# Minibinder variants against the copper chaperone PCu(A)C

The target is the copper chaperone PCu(A)C from Alphaproteobacteria.

Target sequence: MNKVQLAAGLLGFSALTLSGCGESAPTEEVAPEAVPGLSVTDGRMVLAAVEGNPAAVYFNLAYDGDRGLALNRVAVEGAEDATFHQYGEMDFQVEMMEMSPSPLKKGTKLEFKPGSQHVMATGVSPDLKPGGTTEVTLIVSGGDKLSFPVEILAAGDAR

Starting binder sequence: GRRRRMRRLQRAMRELARDARREARGSPYEPLLRILAKALDELAEDPEPADEAVDAVFSDFIAIMEEDPELRRRLGRRVLELFRARRAL

Folding the sequences together gives this model.
């Protein structure tokens, strides 16, 4: 059985996902997964200065939705693992520490920026090269996801 | 002011670069430490160094120190001074 849904020109997700009521008006638009009220700007990924070391992802996040959520996990296309981290000072040493889930309530703004909290991506594919792009996915409580593109920068070329 | 804080940051970068070159001699991490030292010197000469570039070098030092407790002992104070100088900016 082929994809008999000739409406295939309409959609990037299953033909049934748009309609809650009987007949699908498959208009169309295919929206990627989204979290109402959640937005991200200024996303970029900076590769390690030393090959084999973790890469960092930075971005600004704003949430203006009505539901209380938590920012639980993150994934980076082309990396084997990704986690939220922050720097801490302990015993007169700097350490990088994995973060607990961040709360998201109406009006929340979080900056994931150099020298502060950020995403660490490990097991980065050598196919990720400066000047390219990859995709970052945030996973919030309840399992909803938001994906956004990031430009890939070399450590010496970071902006 | 900000100029004084920037000069402190630049000095912290240059001091860490010097110490990293000293520790690179005879270390299994010699190529890495020399690359990072050169990057720090270049950043210290930049009047407006990109925060991401500074952070990438900083994170690489932390990764090395997690692997080698002797280097953590010898470089840790300089890395902490760089961290504090960045936060003061």
């Amino acid at each position: 059985m082929n994809k008999v849904q000739l409406a295939a020109g309409l959609l990037g997700f299953s033909a049934l996902t748009l309609s809650g009521c009987g007949e699908s008006a498959p208009t169309e638009e295919v929206a990627p997964e989204a979290v109402p009220g959640l937005s991200v700007t200024d996303g970029r990924m900076v590769l390690a200065a030393v090959e084999g070391n973790p890469a960092a992802v930075y971005f600004n996040l704003a949430y203006d939705g009505d539901r209380g959520l938590a920012l639980n996990r993150v994934a980076v296309e082309g990396a084997e693992d990704a986690t939220f981290h922050q720097y801490g000072e302990m015993d007169f040493q700097v350490e990088m520490m994995e973060m607990s889930p961040s709360p998201l309530k109406k009006g929340t703004k979080l900056e994931f920026k150099p020298g502060s909290q950020h995403v660490m991506a490990t097991g980065v594919s050598p196919d990720l090269k400066p000047g390219g792009t990859t995709e970052v996915t945030l996973i919030v409580s309840g399992g909803d996801k938001l994906s956004f593109p990031v430009e890939i920068l070399a450590a010496g070329d970071a902006r | 002011g900000r100029r004084r804080r920037m000069r402190r940051l630049q000095r912290a970068m240059r001091e860490l670069a010097r110490d990293a070159r000293r520790e690179a001699r005879g270390s299994p991490y010699e190529p890495l430490l020399r690359i990072l030292a050169k990057a720090l010197d270049e950043l210290a000469e930049d009047p407006e160094p990109a925060d991401e570039a500074v952070d990438a070098v900083f994170s690489d030092f932390i990764a090395i120190m997690e692997e080698d407790p002797e280097l953590r002992r010898r470089l840790g104070r300089r890395v902490l001074e760089l961290f504090r100088a960045r936060r003061a900016l």

All structures and binding effects here are model predictions, so experiments might show something different.

## Helix 3 and the target's strands

Round 1 makes the edit F58I in binder helix 3, where the phenylalanine rests against target Y87 and V94. Predicted affinity is higher than for the starting design, and this variant becomes the current lead. I58 only grazes target Y87, while binder S59 loses its hydrogen bond to that tyrosine and binder L80 loses contact with target V94. These losses do not explain the gain, though an aromatic ring may be too bulky here.

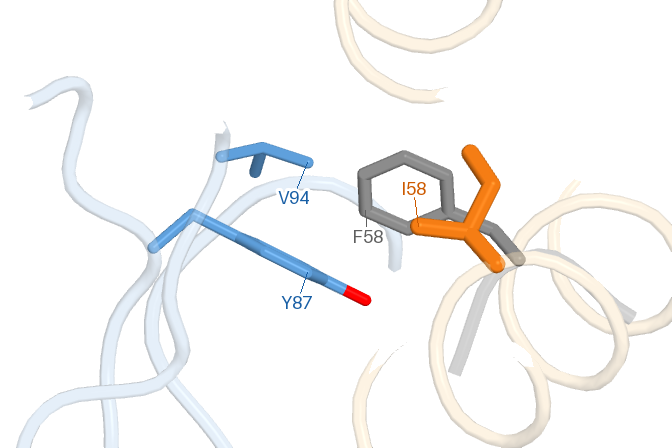
F58I beside target Y87 and V94, with the old side chain in gray, the new one in orange and target residues in blue. Only one of the repeated predictions is pictured each time, with dashes for its possible hydrogen bonds; the text counts only contacts that most of the models share.

Round 2 tries E52V. Binder E52 forms a salt bridge with target R44 and lies against target V46, Y58, P114 and A158. The predicted effect is negative, and the current lead keeps its glutamate. The variant cannot be placed reliably on the target, so its contacts are unknown. Valine has no charge to pair with the arginine, which is a likely cause.

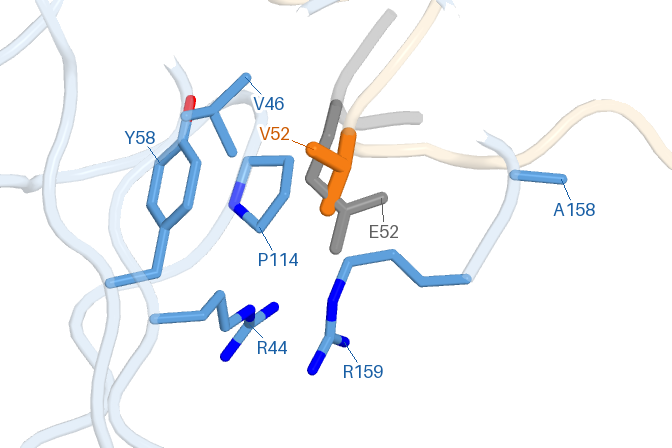
E52V with target R44, V46, Y58, P114 and A158.

Round 3 combines E52Y with G76T, replacing the same salt-bridging glutamate and a helix 4 glycine that lightly brushes target F92 and Q93. The pair is expected to reduce affinity sharply and is dropped. Again, no dependable bound arrangement emerges. Loss of the negative charge would fit round 2, but the added bulk at either position could also contribute.

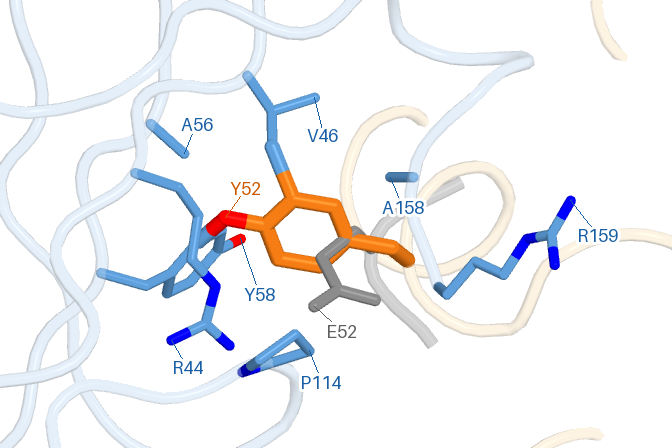
E52Y among target R44, V46, Y58, P114 and A158.

## Around the target loops at P114 and V50

Round 4 pairs E67K in helix 3 with R86F in helix 4. Neither original residue has a lasting contact with the target. Predicted affinity is much higher, and both edits enter the current lead. F86 settles against target P114 and G115, whereas K67 only skims target N53. Binder F83 and R87 also gain contact with target G115, and binder I58 now sits against target Y87. A phenyl ring suits the nonpolar surface of a proline and the exposed backbone of a glycine, so F86 offers a plausible explanation, although neither edit is tested alone.

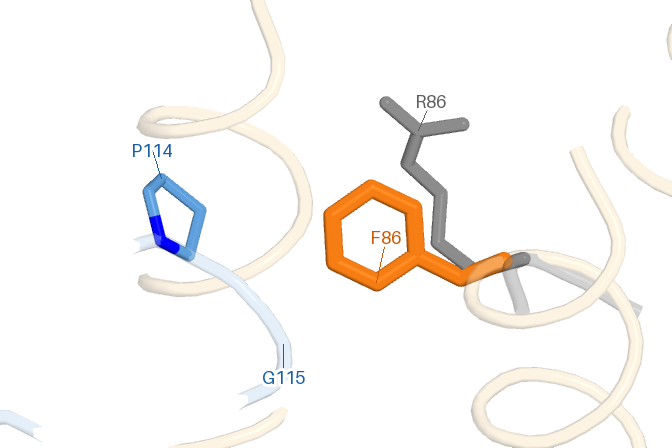
R86F next to target P114 and G115.

In round 5, L32A shortens a helix 2 leucine that touches target V50. The predicted effect is positive, and the edit is carried forward. A32 still reaches that valine, and binder D60 adds a contact with target A48. The smaller side chain may let this target loop fit more closely against the binder.

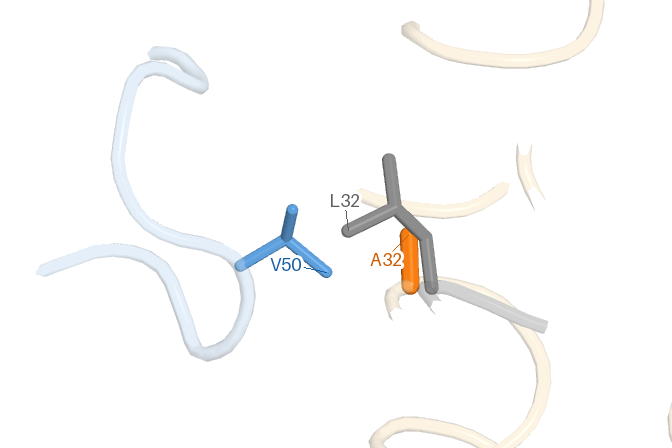
L32A beside target V50.

## Helix 4 and the target segment from E89 to E95

Round 6 tests R72Q. Binder R72 lies along target Q93 and hydrogen bonds to it through the backbone. Predicted affinity is about the same, so the current lead retains arginine. Q72 also touches and hydrogen bonds to target Q93, which suggests that this contact does not need a positive charge.

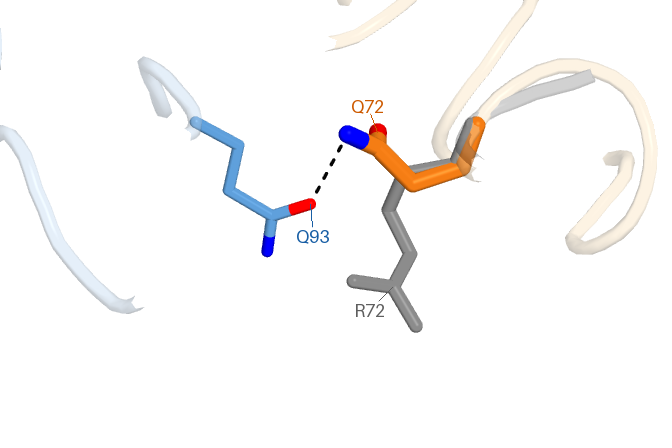
R72Q alongside target Q93.

Round 7 introduces L80K at a leucine that leans on target E89 and F92. The predicted effect is neutral, and the edit is not kept. K80 touches target Q93 and hydrogen bonds to the backbone of target M90 and D91. Binder R77 gains a backbone-to-backbone hydrogen bond with target F92, while binder V79 loses contact with target V94. The new polar interactions may roughly offset the lost nonpolar packing.

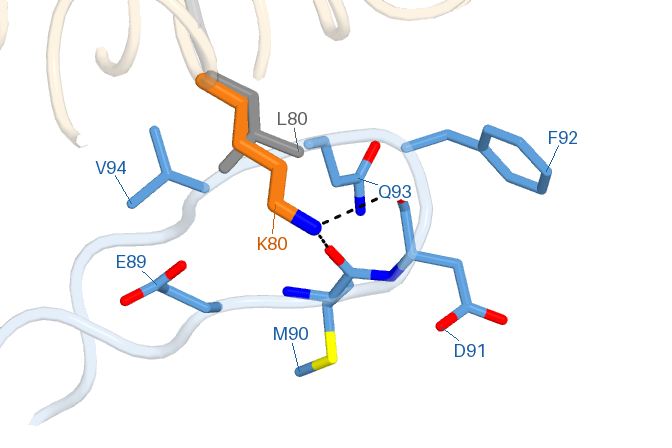
L80K with the target segment from E89 to V94.

The edit in round 8 is R77M, at an arginine that rests on target F92. It is expected to leave affinity essentially unchanged, and the current lead stands. M77 meets the same ring. The contact probably relies on the nonpolar length of the side chain, which both residues provide.

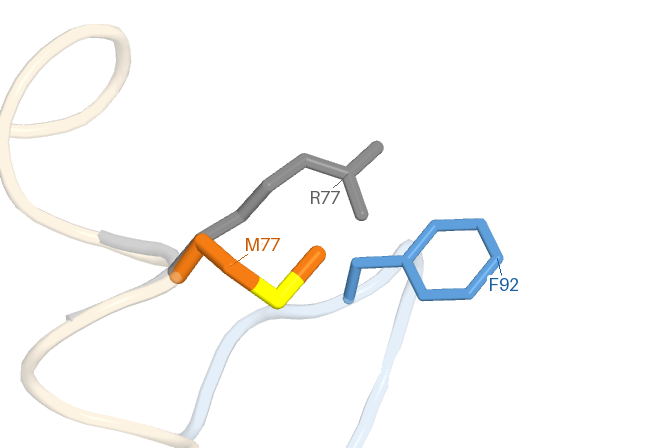
R77M next to target F92.

## Target N53, Q93 and their neighbors

Round 9 makes D60E and R77P together. Binder D60 touches target A48, V50 and N53, and hydrogen bonds to N53 and to the backbone of A49 and V50. Binder R77 lies on target F92. Predicted affinity hardly moves, and neither edit is adopted.

E60 preserves those hydrogen bonds, with its packing shifted from target V50 to A49, while P77 has only faint contact with target F92 and Q93. Binder I35 now reaches target A49 and V50, and binder A53 reaches target G156. The loop seems to accept either acidic side chain, although opposing effects of the two edits could be cancelling.

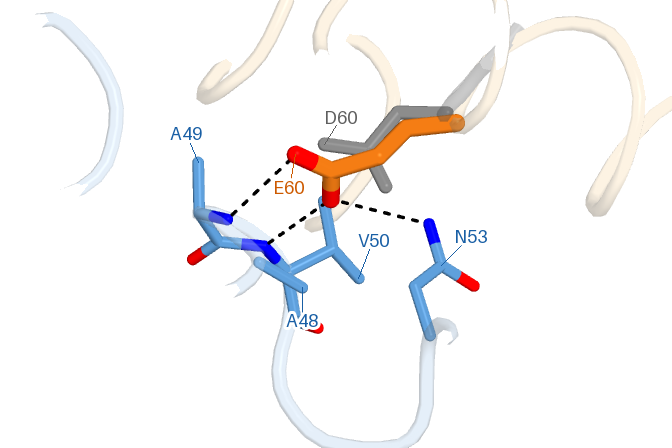
D60E with target A48, A49, V50 and N53.

Round 10 tries L80F, placing a ring where leucine meets target E89 and F92. No appreciable change in affinity is predicted, so leucine stays. F80 keeps both contacts and adds target Q93, and binder R72 gains hydrogen bonds to target Q93 and the backbone of V94. However, binder I58 and V79 lose their packing against target Y87 and V94, respectively. As with lysine at this position, gains and losses appear to balance.

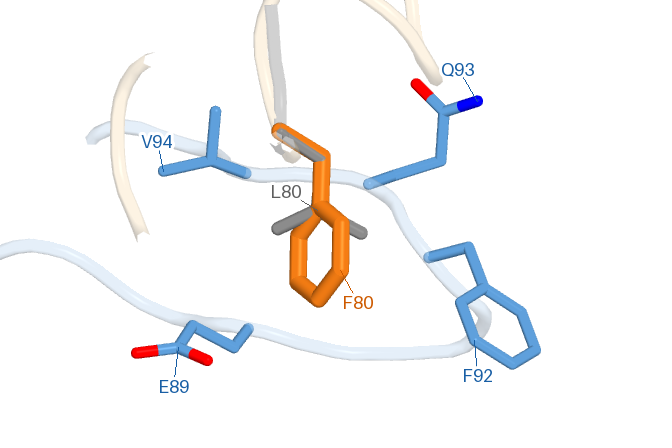
L80F among target E89, F92, Q93 and V94.

Round 11 combines R72K and F86L. In the current lead, R72 contacts target Q93 and F86 covers target P114 and G115. The edits are expected to reduce affinity and are set aside. K72 stays against target Q93 and forms a salt bridge with target E95 but lacks the backbone hydrogen bond, and L86 scarcely reaches target G115.

Elsewhere, binder I35 gains contact with target A49, binder S59 hydrogen bonds to target Y87, and binder I62 parts from target E95. Since position 72 tolerates glutamine, poorer coverage by leucine at 86 is the likelier cause, but the two edits are not separated.

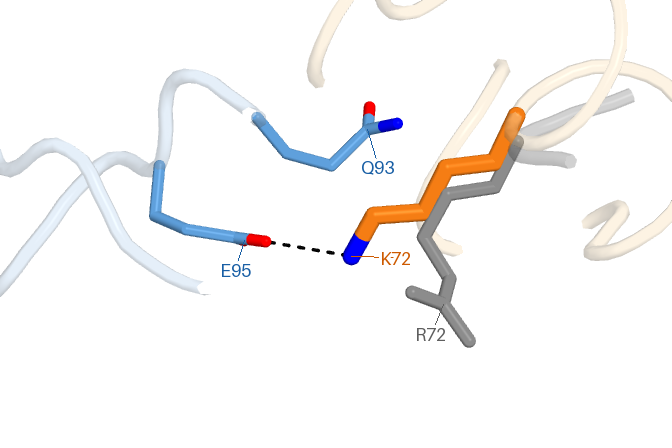
R72K with target Q93 and E95.

In round 12, E66L replaces a helix 3 glutamate in marginal contact with target M96. The predicted effect is neutral, leaving the current lead as it is. L66 finds no stable partner, and the contacts of binder D60 with target A48 and binder I62 with target E95 disappear. The position is probably too peripheral for a hydrophobic side chain to help.

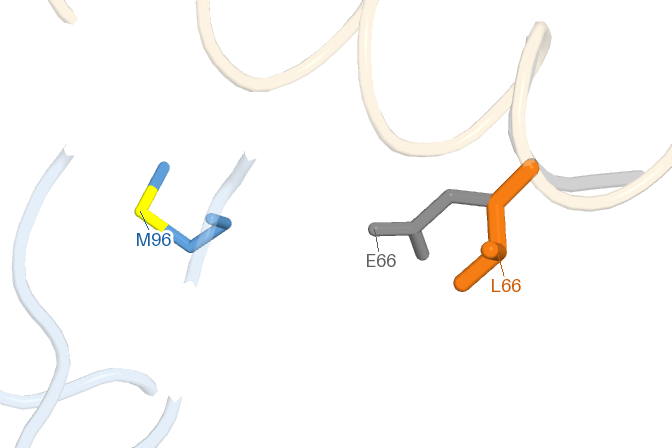
E66L near target M96.

## The helix 3 face toward target Y58, Y87 and R44

Round 13 applies D55E and F86R. Binder D55 hydrogen bonds to target Y58, Y87 and the backbone of G115, and lies against Y87 and P114. Binder F86 sits on target P114 and G115. Predicted affinity is far lower, and both edits are discarded.

E55 loses the hydrogen bond to target Y58, and R86 makes no persistent contact. Binder R87 loses its hydrogen bond to the target G115 backbone, and binder I58 and I62 lose their packing against target Y87 and E95, respectively. Removing the ring and disturbing the neighboring hydrogen bonds may both contribute.

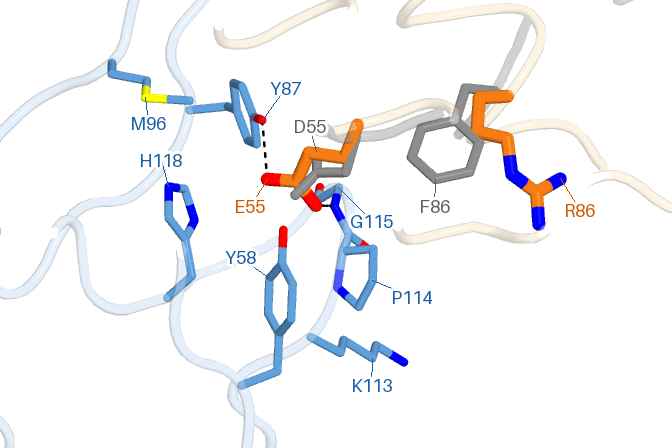
D55E and F86R with target Y58, Y87, P114 and G115.

Round 14 pairs D55E with G76S, changing the same hydrogen-bonding aspartate and the glycine that brushes target F92 and Q93. The predicted effect is negative, so the current lead is unchanged. E55 keeps all the aspartate's hydrogen-bond partners and adds packing against target Y58, while S76 remains in light contact. Binder I58 and I62 again lose their packing against target Y87 and E95.

The longer acid may nudge helix 3 out of place, though a cost from serine cannot be excluded. The larger drop in round 13 is consistent with an extra penalty for losing binder F86.

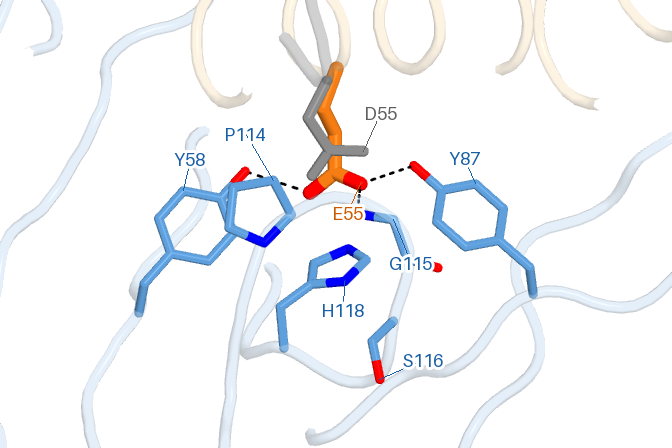
D55E among target Y58, Y87, P114, G115 and H118.

Round 15 makes L36W and E52A. Binder L36, in helix 2, touches target V50, and binder E52 holds the salt bridge to target R44. Together the edits are expected to reduce affinity greatly, and neither is retained. W36 still meets target V50, while A52 touches target Y58, A158 and R159 without any salt bridge. Binder S59 gains a hydrogen bond to target Y87, but binder D60 loses contact with target A48 and its bonds to the backbone of A49 and V50. Beyond the missing charge, the bulky tryptophan may be displacing that loop.

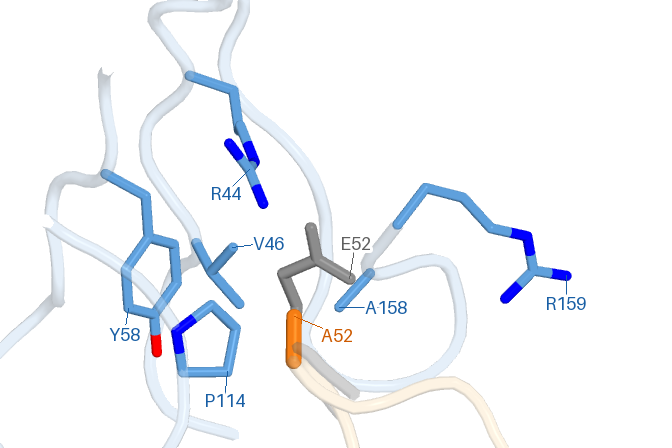
E52A with target R44, V46, Y58, P114, A158 and R159.

Round 16 tests I58Y, at the isoleucine that rests against target Y87. Predicted affinity is lower, and isoleucine remains. The new tyrosine also touches target Y87 and adds a hydrogen bond to the backbone of target G115, while binder I62 loses contact with target E95. Both phenylalanine and tyrosine trail isoleucine here, which suggests that accommodating a ring costs more than its added contacts return.

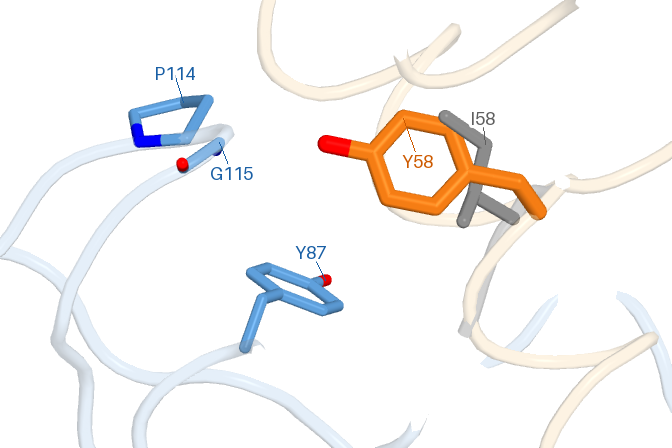
I58Y beside target Y87, P114 and G115.

Round 17 combines E52W and D60Y, replacing the acid paired with target R44 and the acid bonded to target A49, V50 and N53. The predicted effect is strongly negative, and the edits are not taken up. W52 lies against target V46, Y58, L153 and A154 with no salt bridge. Y60 touches target A49 and N53 but makes none of the aspartate's hydrogen bonds. Binder L36 separates from target V50, and binder S59 gains a hydrogen bond to target Y87. Aromatic packing apparently cannot replace these polar interactions, though each edit's share of the loss is unknown.

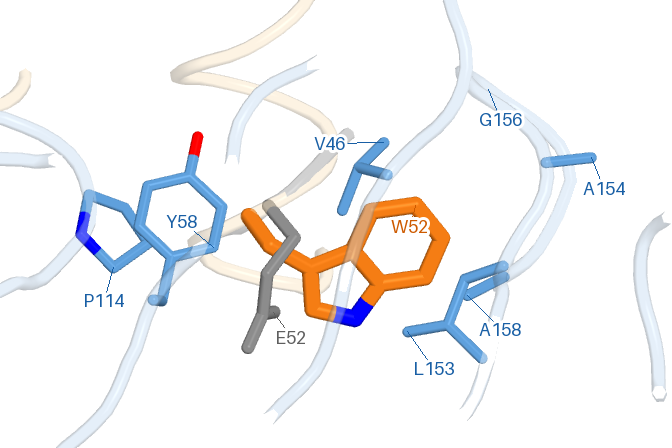
E52W among target V46, Y58, P114, L153 and A154.

## The interface as a whole

The best design of the series is the round 5 variant, which carries L32A, F58I, E67K and R86F. Together these edits are expected to enhance affinity greatly over the starting design, and the interface is modelled with confidence.

Final binder sequence: GRRRRMRRLQRAMRELARDARREARGSPYEPALRILAKALDELAEDPEPADEAVDAVISDFIAIMEKDPELRRRLGRRVLELFRAFRAL

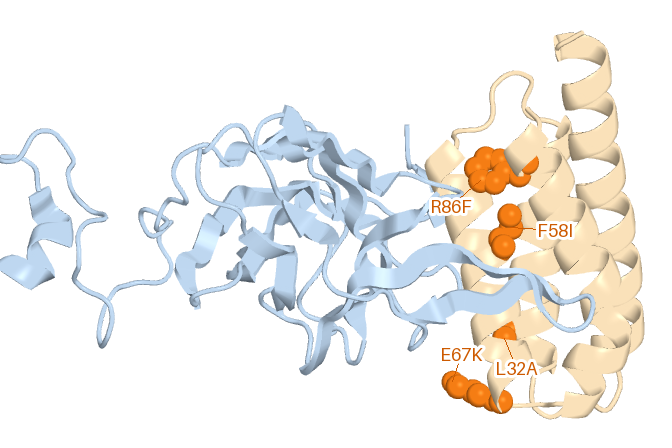
The final complex, with the target in pale blue, the binder in pale orange and the side chains that differ from the start as orange spheres.

The predictions favor a binder with three acidic anchors along helix 3. Glutamate at 52 pairs with target R44, and every variant without it has lower predicted affinity. Aspartate at 55 links target Y58, Y87 and the G115 backbone, and both variants containing glutamate there fall behind. Position 60 hydrogen bonds to the target loop from A49 to N53, where either aspartate or glutamate appears to serve.

Around these anchors, the predictions favor nonpolar side chains of suitable size: alanine at 32 and leucine at 36 against target V50, isoleucine at 58 against target Y87, and, on the evidence of paired edits, phenylalanine at 86 over target P114 and G115. Binder I62 and F83 also cover target Y87 and V94, and binder R84 pairs with target E89, though none of these positions is varied. Single edits at binder positions 66, 72, 77 and 80 make little predicted difference.

The changes to avoid, by these predictions, are removing the charge at 52 and placing an aromatic ring at 58. Paired edits also caution against lengthening the acid at 55, giving up the ring at 86, and putting large aromatics at 36 or 60.